Biochemist: The target is a Pontibacter protein annotated as a viral A-type inclusion protein, possibly just one domain of it.

Its sequence: MKKYLLLLYLPLALLFACNTDATETADVKATLETQVLAIHDTAMEKMGDIIKLRRQLRSLHDTLQTQQADSTDLLVLQQEINSLNKADEEMMQWMRQYEAPDSLQHTEAMTYLQQELVKIERVQTLMDSTIQAAHITAQKYEQPK

The starting design, a 63-residue minibinder: MDEDFDDDDDEELAETLMQYAEAAVRLRSLKFAERILERLEDYPGGYDEEYERIKKRLKELAA

In silico complex, binder last:
Amino acid sequence: MKKYLLLLYLPLALLFACNTDATETADVKATLETQVLAIHDTAMEKMGDIIKLRRQLRSLHDTLQTQQADSTDLLVLQQEINSLNKADEEMMQWMRQYEAPDSLQHTEAMTYLQQELVKIERVQTLMDSTIQAAHITAQKYEQPK
Amino acid sequence: MDEDFDDDDDEELAETLMQYAEAAVRLRSLKFAERILERLEDYPGGYDEEYERIKKRLKELAA
């Protein structure tokens, strides 16, 4: 009978010797990706507002156009509709380019995730400001008189 | 009947979420695809064929 215990013992010991930083680096990467995804999910909840305001502004535009309103009022409404469409497109574009950084080395993954955090925060800010401006414009033209 | 915000708003939102889910699957972003498909379960149907196509594609990519 051959003795194999020494060969099995050496590889096992090497595995335990190098492991001090791996858990901490995995935790930091996972935390940052969770942050990116959370901002995306929060921003996606606002898509309902974009849809409703776009429909409301289109309805106001059609009503004022039928009433032969001044071209300046029609332009303001169309500009807000276009801004809502742009906010929607920016989220879609971000989703098309985002990839989980599973195949990147840790330093590269962290750099990538920081860049994507900045990008998704910009999308969230664009959505928020666009919704606010559209809401103000809708209120302005909902007032008959 | 319905309020000033009717079933047409929900339908348009569902169509938009379907486009996002399809994009996420195409890009192999399974986390986003699953999150978006979960939201779609809360809305009235009319998109069952597209929904099932996206789920099938997601399952193929996860395999």
């Amino acid at each position: 009978m051959k003795k194999y215990l020494l060969l099995l013992y050496l590889p096992l010991a090497l595995l335990f010797a190098c492991n001090t930083d791996a858990t901490e680096t995995a935790d930091v990467k996972a935390t940052l990706e969770t942050q990116v995804l959370a901002i995306h999910d929060t921003a996606m909840e606002k898509m309902g507002d974009i849809i409703k305001l776009r429909r409301q502004l289109r309805s106001l535009h059609d009503t004022l156009q039928t009433q032969q309103a001044d071209s300046t009022d029609l332009l303001v409404l169309q500009q807000e509709i276009n801004s809502l469409n742009k906010a929607d497109e920016e989220m879609m574009q971000w989703m098309r380019q985002y990839e989980a950084p599973d195949s990147l080395q840790h330093t590269e993954a962290m750099t990538y995730l920081q860049q994507e955090l900045v990008k998704i925060e910009r999308v969230q800010t664009l959505m928020d400001s666009t919704i606010q401006a559209a809401h103000i414009t809708a209120q302005k033209y909902e007032q008959p008189k | 009947m319905d309020e000033d915000f009717d079933d047409d708003d929900d339908e348009e939102l569902a169509e938009t979420l379907m486009q996002y889910a399809e994009a996420a699957v195409r890009l192999r972003s399974l986390k986003f695809a699953e999150r978006i498909l979960e939201r779609l379960e809360d809305y009235p149907g009319g998109y069952d064929e597209e929904y099932e196509r996206i789920k099938k594609r997601l399952k193929e990519l996860a395999a």

Where is the site?

Structural biologist: On a mostly helical surface spanning target residues 37 to 58 and 88 to 99, where methionines lie among charged side chains. Every structure here is predicted, and each verdict on binding comes from a computed assessment of the interface, not a measurement.

Biochemist: What does D9E+E12Y+Q19T do to the binder?

Structural biologist: It scores below the start and has no reliable pose. Binder Asp9 and Glu12 form salt bridges with target Arg55, and Glu12 also with Arg54, while Gln19 only grazes target Met92. Tyrosine removes a charge facing those arginines, a plausible cost, though the swaps are not separated.

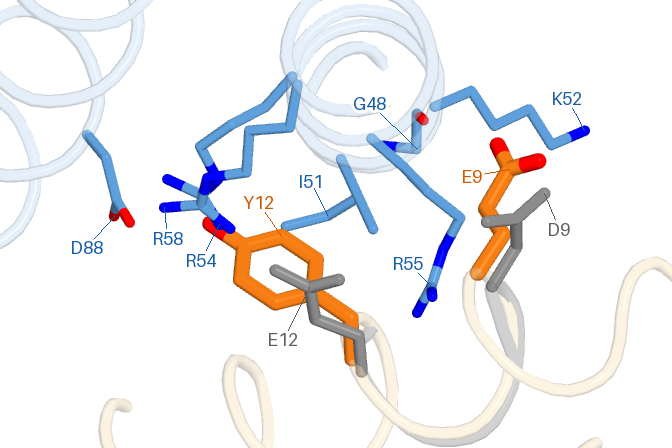
E12Y and D9E near target Arg54 and Arg55, with old side chains gray, new ones orange and target residues blue. Throughout, dashed lines are the polar contacts of just the one model drawn; only those that persist from model to model count as bonds in the text.

Biochemist: And L27I alone?

Structural biologist: Predicted binding improves, making this the best design so far. Binder Leu27 lies against target Met95 and Arg96; Ile27, in a shifted pose, reaches Leu37, His40, Met95 and Tyr98. Its branched shape probably suits this largely nonpolar patch. Binder Arg26 also gains hydrogen bonds to the target backbone, although Glu12 loses its bridge to target Arg55.

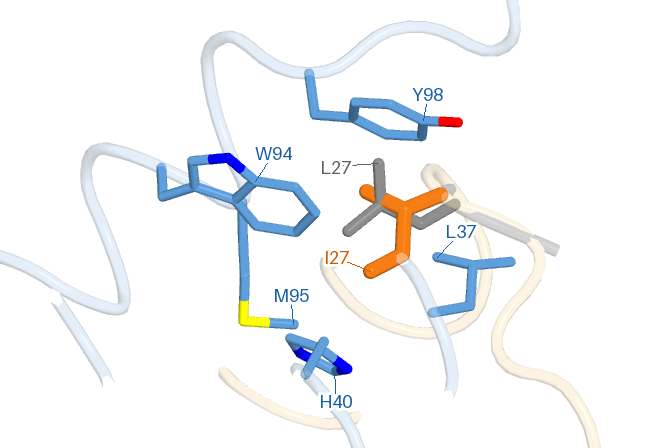
L27I among target Leu37, His40, Met95 and Tyr98.

Biochemist: With Ile27 in place, what about R26K+R28G?

Structural biologist: Predicted binding is weaker. Binder Lys26 keeps the hydrogen bonds to the backbone of target Met95, Arg96 and Tyr98, but stops packing against Arg96. Gly28 gives up a salt bridge with target Asp102 and may loosen the binder's loop. Either swap could be responsible.

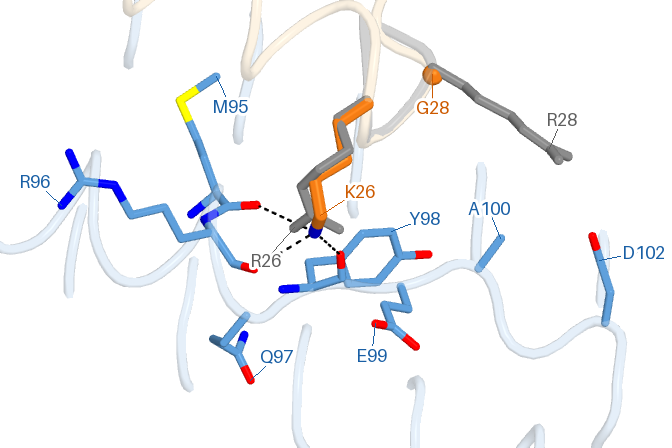
R26K and R28G near target Met95, Arg96, Tyr98 and Asp102.

Biochemist: How does D9E+E12D+R26L fare?

Structural biologist: It scores far below the best design so far, with no dependable placement. The acids keep their charge but change their reach toward target Arg54, Arg55 and Arg58, and leucine's side chain cannot make binder Arg26's hydrogen bonds. The blame cannot be divided.

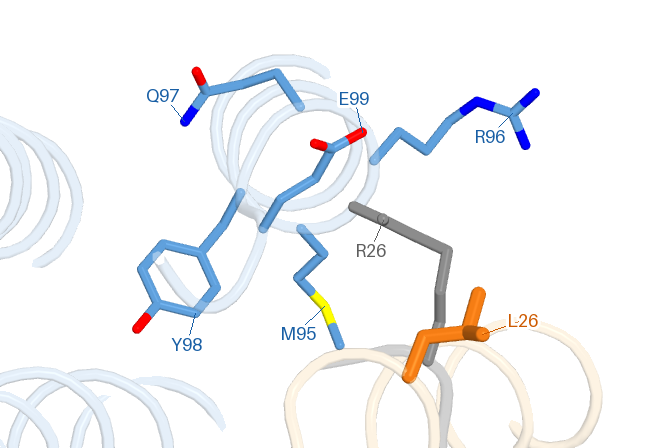
R26L beside target Met95, Arg96 and Tyr98.

Biochemist: What about A23I+R26V?

Structural biologist: The model finds it less likely to bind. The pose shifts, binder position 23 moves from target Met95 to Met92, and Val26 makes no lasting contact. Binder Tyr20 picks up packing on target Met91, apparently without compensating.

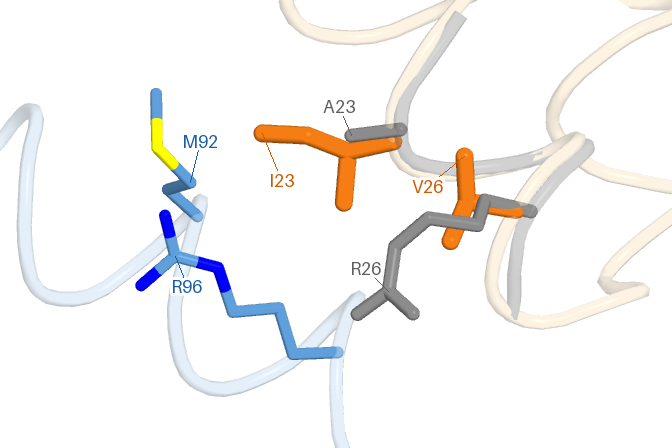
A23I and R26V near target Met92 and Arg96.

Biochemist: And the tyrosines of D10Y+L13Y+R28Y?

Structural biologist: Predicted binding is greatly reduced, and the pose becomes uncertain. Binder Leu13 rests on target Ile51, where a ring may be too bulky. The other swaps remove Asp10's charge near target Arg55 and Arg28's bridge to target Asp102.

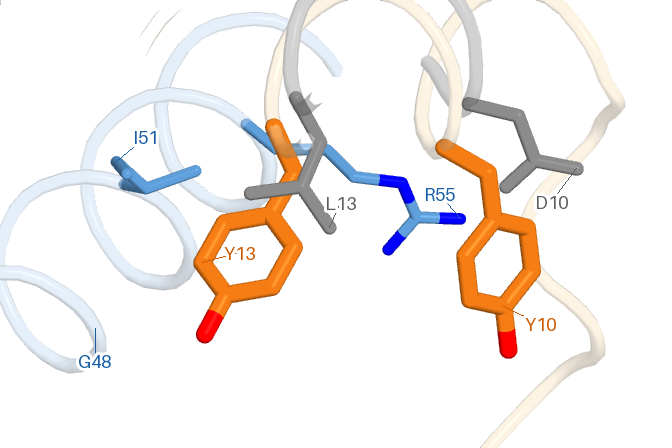
L13Y and D10Y near target Ile51 and Arg55.

Biochemist: What happens with R26W+I27S?

Structural biologist: Predicted binding is much weaker, with no trustworthy pose. Serine is probably too small and polar to replace binder Ile27 against target Leu37, His40, Met95 and Tyr98. Tryptophan simultaneously displaces the hydrogen-bonding Arg26 of the binder, so neither effect is isolated.

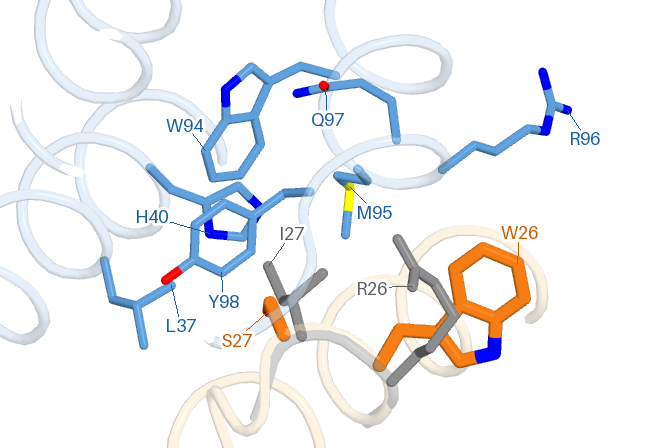
I27S and R26W near target Leu37, His40, Met95 and Tyr98.

Biochemist: How about A24M+S29Y?

Structural biologist: This candidate is far less likely to bind, by the model, which cannot place it reliably. Binder Ala24 just brushes target Met95, while Ser29 hydrogen-bonds to target Asp41. Tyrosine's hydroxyl sits much farther out and may be unable to keep that bond, though methionine could also contribute.

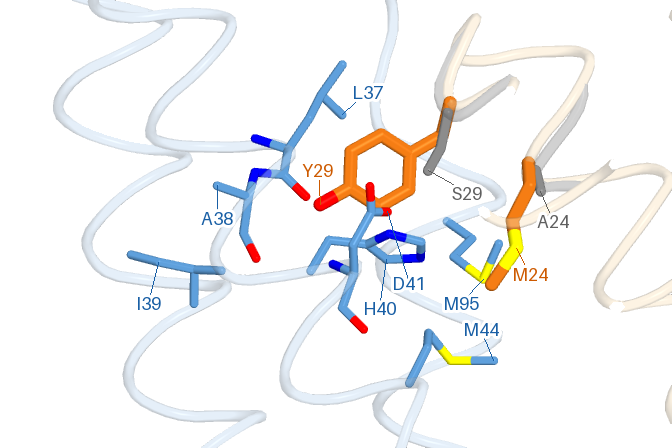
S29Y and A24M near target Asp41 and Met95.

Biochemist: And D9Q+R26E?

Structural biologist: Predicted binding is essentially unchanged, so neither swap is kept. Both positions lose steady contact, while binder Ile27 gains target Trp94 and Phe32 gains target Asp41. Arg26's hydrogen bonds thus seem dispensable in the binder, and their loss alone is a poor explanation for the earlier declines.

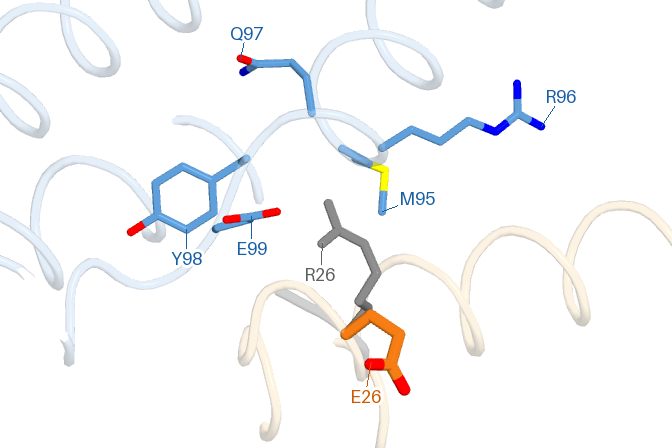
R26E beside target Met95, Arg96 and Tyr98.

Biochemist: What comes of A23D+A24L+F32V?

Structural biologist: It scores above the best design so far and replaces it. Binder Leu24 packs against target Met95, which alanine hardly reached, and Asp23 keeps contact with that methionine. At binder position 32, valine rests on target Asp41 whereas phenylalanine met Met44. Fuller nonpolar cover of Met95 is a reasonable explanation, but the credit belongs to the set.

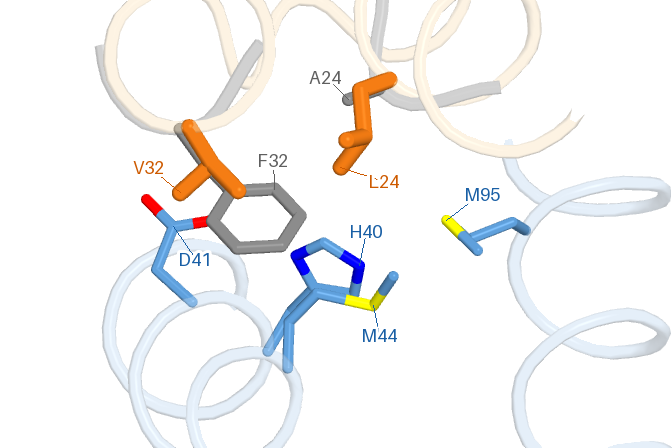
F32V and A24L near target Asp41, Met44 and Met95.

Biochemist: Building on that, E3I+E12Q?

Structural biologist: The pair is predicted to strengthen binding and is carried forward. Binder Glu3 only skims target Lys52, but Ile3 packs against Ile51 and Lys52, whose long carbon chain can suit a nonpolar neighbor. Binder Met1, Asp2 and Asp7 gain contacts too. Gln12 forfeits only a faint touch on target Arg58.

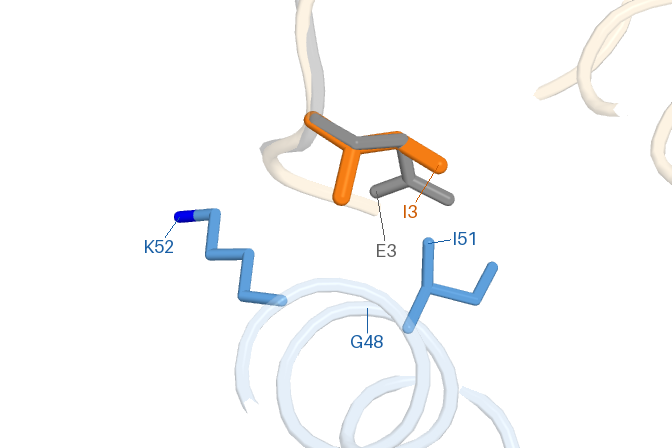
E3I beside target Gly48, Ile51 and Lys52.

Biochemist: What does Y20Q+S29G do?

Structural biologist: Predicted binding falls sharply, and no convincing pose emerges. Binder Tyr20 packs against target Met44, Met47 and Met92 and hydrogen-bonds to Asp88. Glutamine lacks the broad ring that methionines pack well against, and glycine lacks the hydroxyl that binder Ser29 offers target Asp41. Both losses may matter.

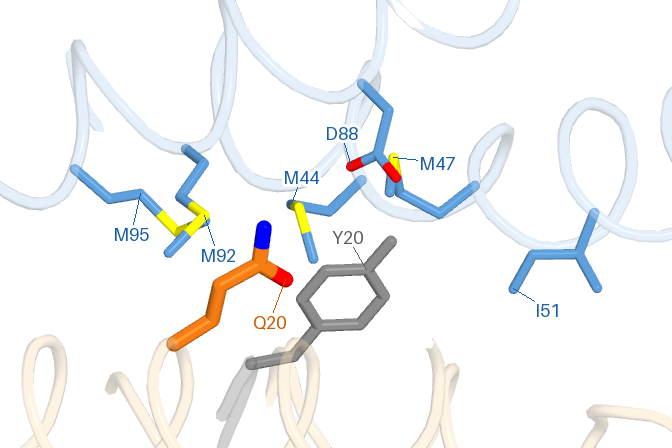
Y20Q among target Met44, Met47, Asp88 and Met92.

Biochemist: And S29N+I36Y?

Structural biologist: It scores far below the best design so far. Binder Tyr36 packs against target Met44, which isoleucine scarcely met, but Asn29 loses the bond to target Asp41. The pose shifts, and binder Met1 and Asp2 lose contacts. Added packing in one place need not improve the whole fit.

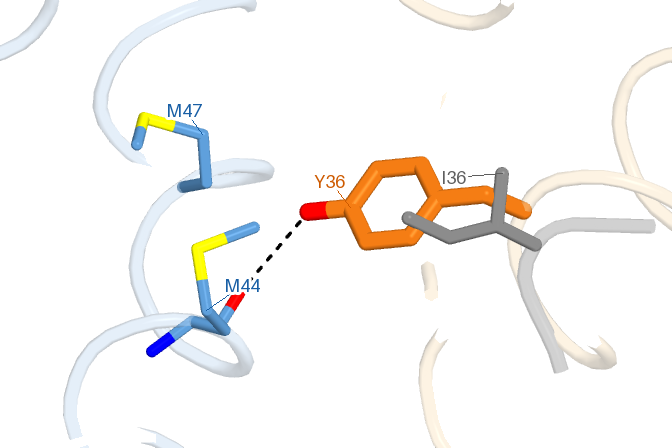
I36Y near target Met44 and Met47.

Biochemist: What about I3T+L24Y+S29Q?

Structural biologist: The model rates it much less likely to bind and finds no secure pose. Threonine makes the binder's contact with target Ile51 more polar, tyrosine may crowd target Met44 and Met95, and glutamine may overshoot target Asp41. Every candidate replacing binder Ser29 has dropped steeply, though always with other swaps.

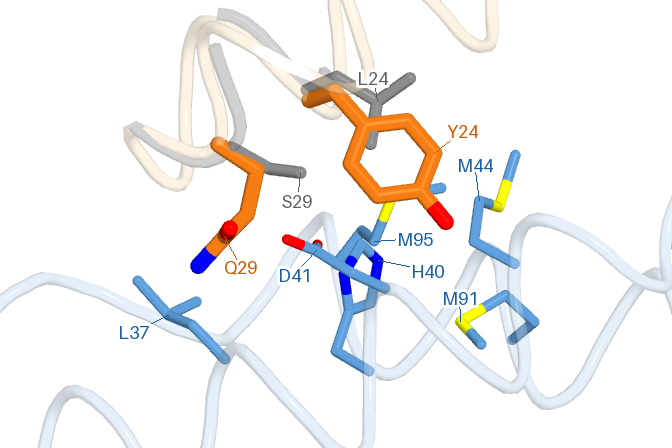
S29Q and L24Y near target Asp41, Met44 and Met95.

Biochemist: And I3S by itself?

Structural biologist: Predicted binding is reduced. Binder Ser3 loses the packing on target Ile51 and Lys52, and neighboring Met1 and Asp2 lose contacts as well. This single swap suggests that a sizeable nonpolar side chain helps hold the binder's opening loop against the target.

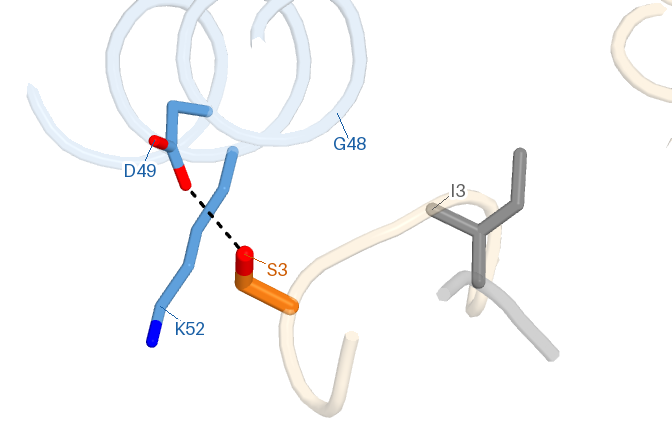
I3S near target Gly48, Asp49 and Lys52.

Biochemist: How does Y20F+D23E compare?

Structural biologist: Predicted binding is stronger, so it becomes the best design so far. Binder Phe20 gives up the hydrogen bond to target Asp88 but adds Met91 and Met95 to its contacts with Met44, Met47 and Met92. Binder Glu23, longer than aspartate, forms a salt bridge with target Arg96, and Asp9 gains one with target Arg58. Together these seem to outweigh lost contacts at binder Met1 and Asp2.

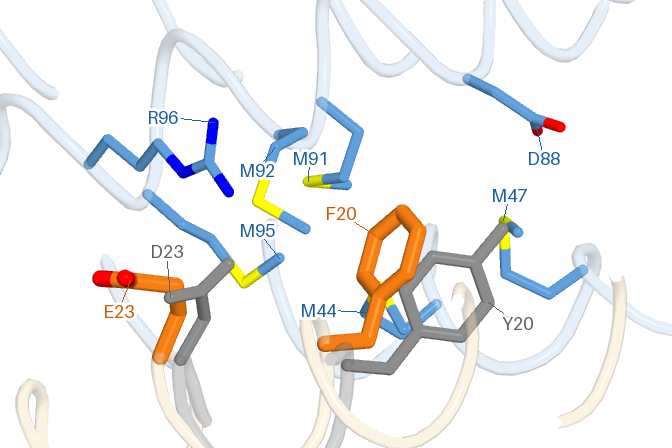
Y20F and D23E near target Met44, Met47, Met91, Met92, Met95 and Arg96.

Biochemist: What does T16R do on that design?

Structural biologist: It scores about level and is not adopted. Binder Thr16 has no persistent contact, whereas Arg16 bridges to target Asp88 and Glu89 and packs on Met92. It also approaches target Arg96, so repulsion, or the cost of burying charge, may cancel the gain.

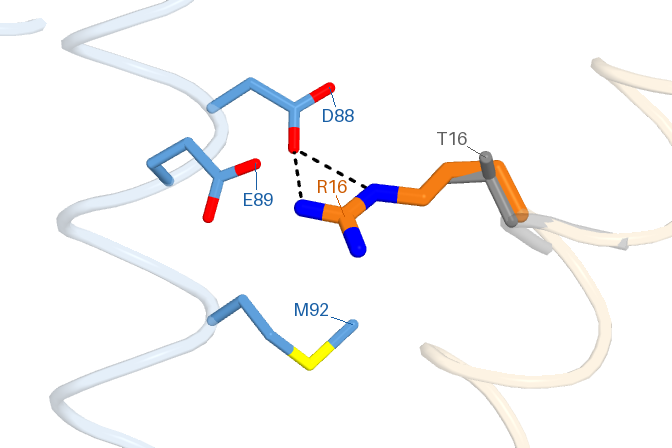
T16R near target Asp88, Glu89 and Met92.

Biochemist: And D4G+T16R+R28G?

Structural biologist: This is predicted to weaken binding. In a different pose, binder Arg16 meets target Ile51 and Asp88. Gly4 loses Asp4's backbone hydrogen bond to target Arg55, and Gly28 loses a light touch on target Leu37. Since T16R alone is neutral, suspicion falls on the glycines, which may make the binder's loops too flexible.

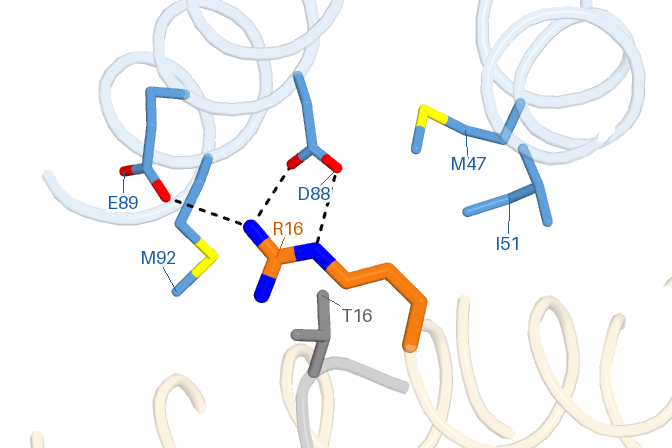
T16R near target Ile51, Asp88 and Glu89.

Biochemist: Which design is best overall?

Structural biologist: The one reached with Y20F+D23E. Relative to the start it carries E3I+E12Q+Y20F+A23E+A24L+L27I+F32V, scores far higher and has a confidently predicted interface.

Its sequence: MDIDFDDDDDEQLAETLMQFAEELVRIRSLKVAERILERLEDYPGGYDEEYERIKKRLKELAA

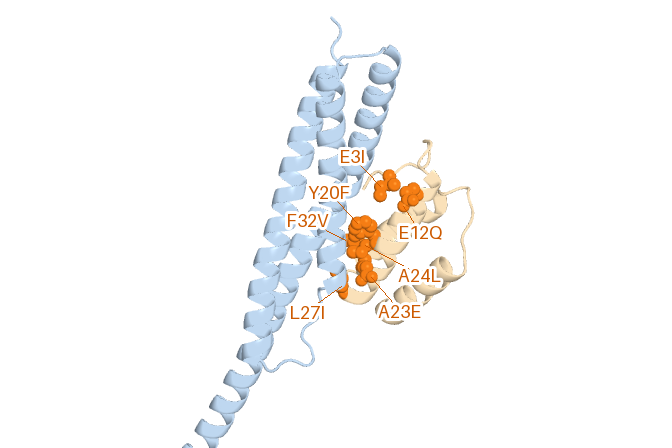
The final complex, with the target pale blue, the binder pale orange and side chains that differ from the start as orange spheres.

Biochemist: So what does this target want from a binder?

Structural biologist: The predictions favor nonpolar cover of its methionines: an aromatic ring at binder position 20, leucine at 24 against target Met44 and Met95, and isoleucine at 27 against target His40, Met95 and Tyr98. Binder Ile3 and Leu13 cover target Ile51, and Val32 lies on target Asp41 and Met44.

Around that core, they favor binder Glu23 opposite target Arg96, binder Ser29 bonded to target Asp41, and an acidic opening stretch facing target Lys52, Arg55 and Arg58. Binder Arg26 appears replaceable, and extra salt bridges from position 16 bring no predicted gain.

They disfavor serine at binder position 3. Less certainly, because the swaps come in groups, they argue against polar replacements for Phe20 or Ile27, tyrosine at 13 or 24, replacing Ser29, and new glycines in the binder's loops.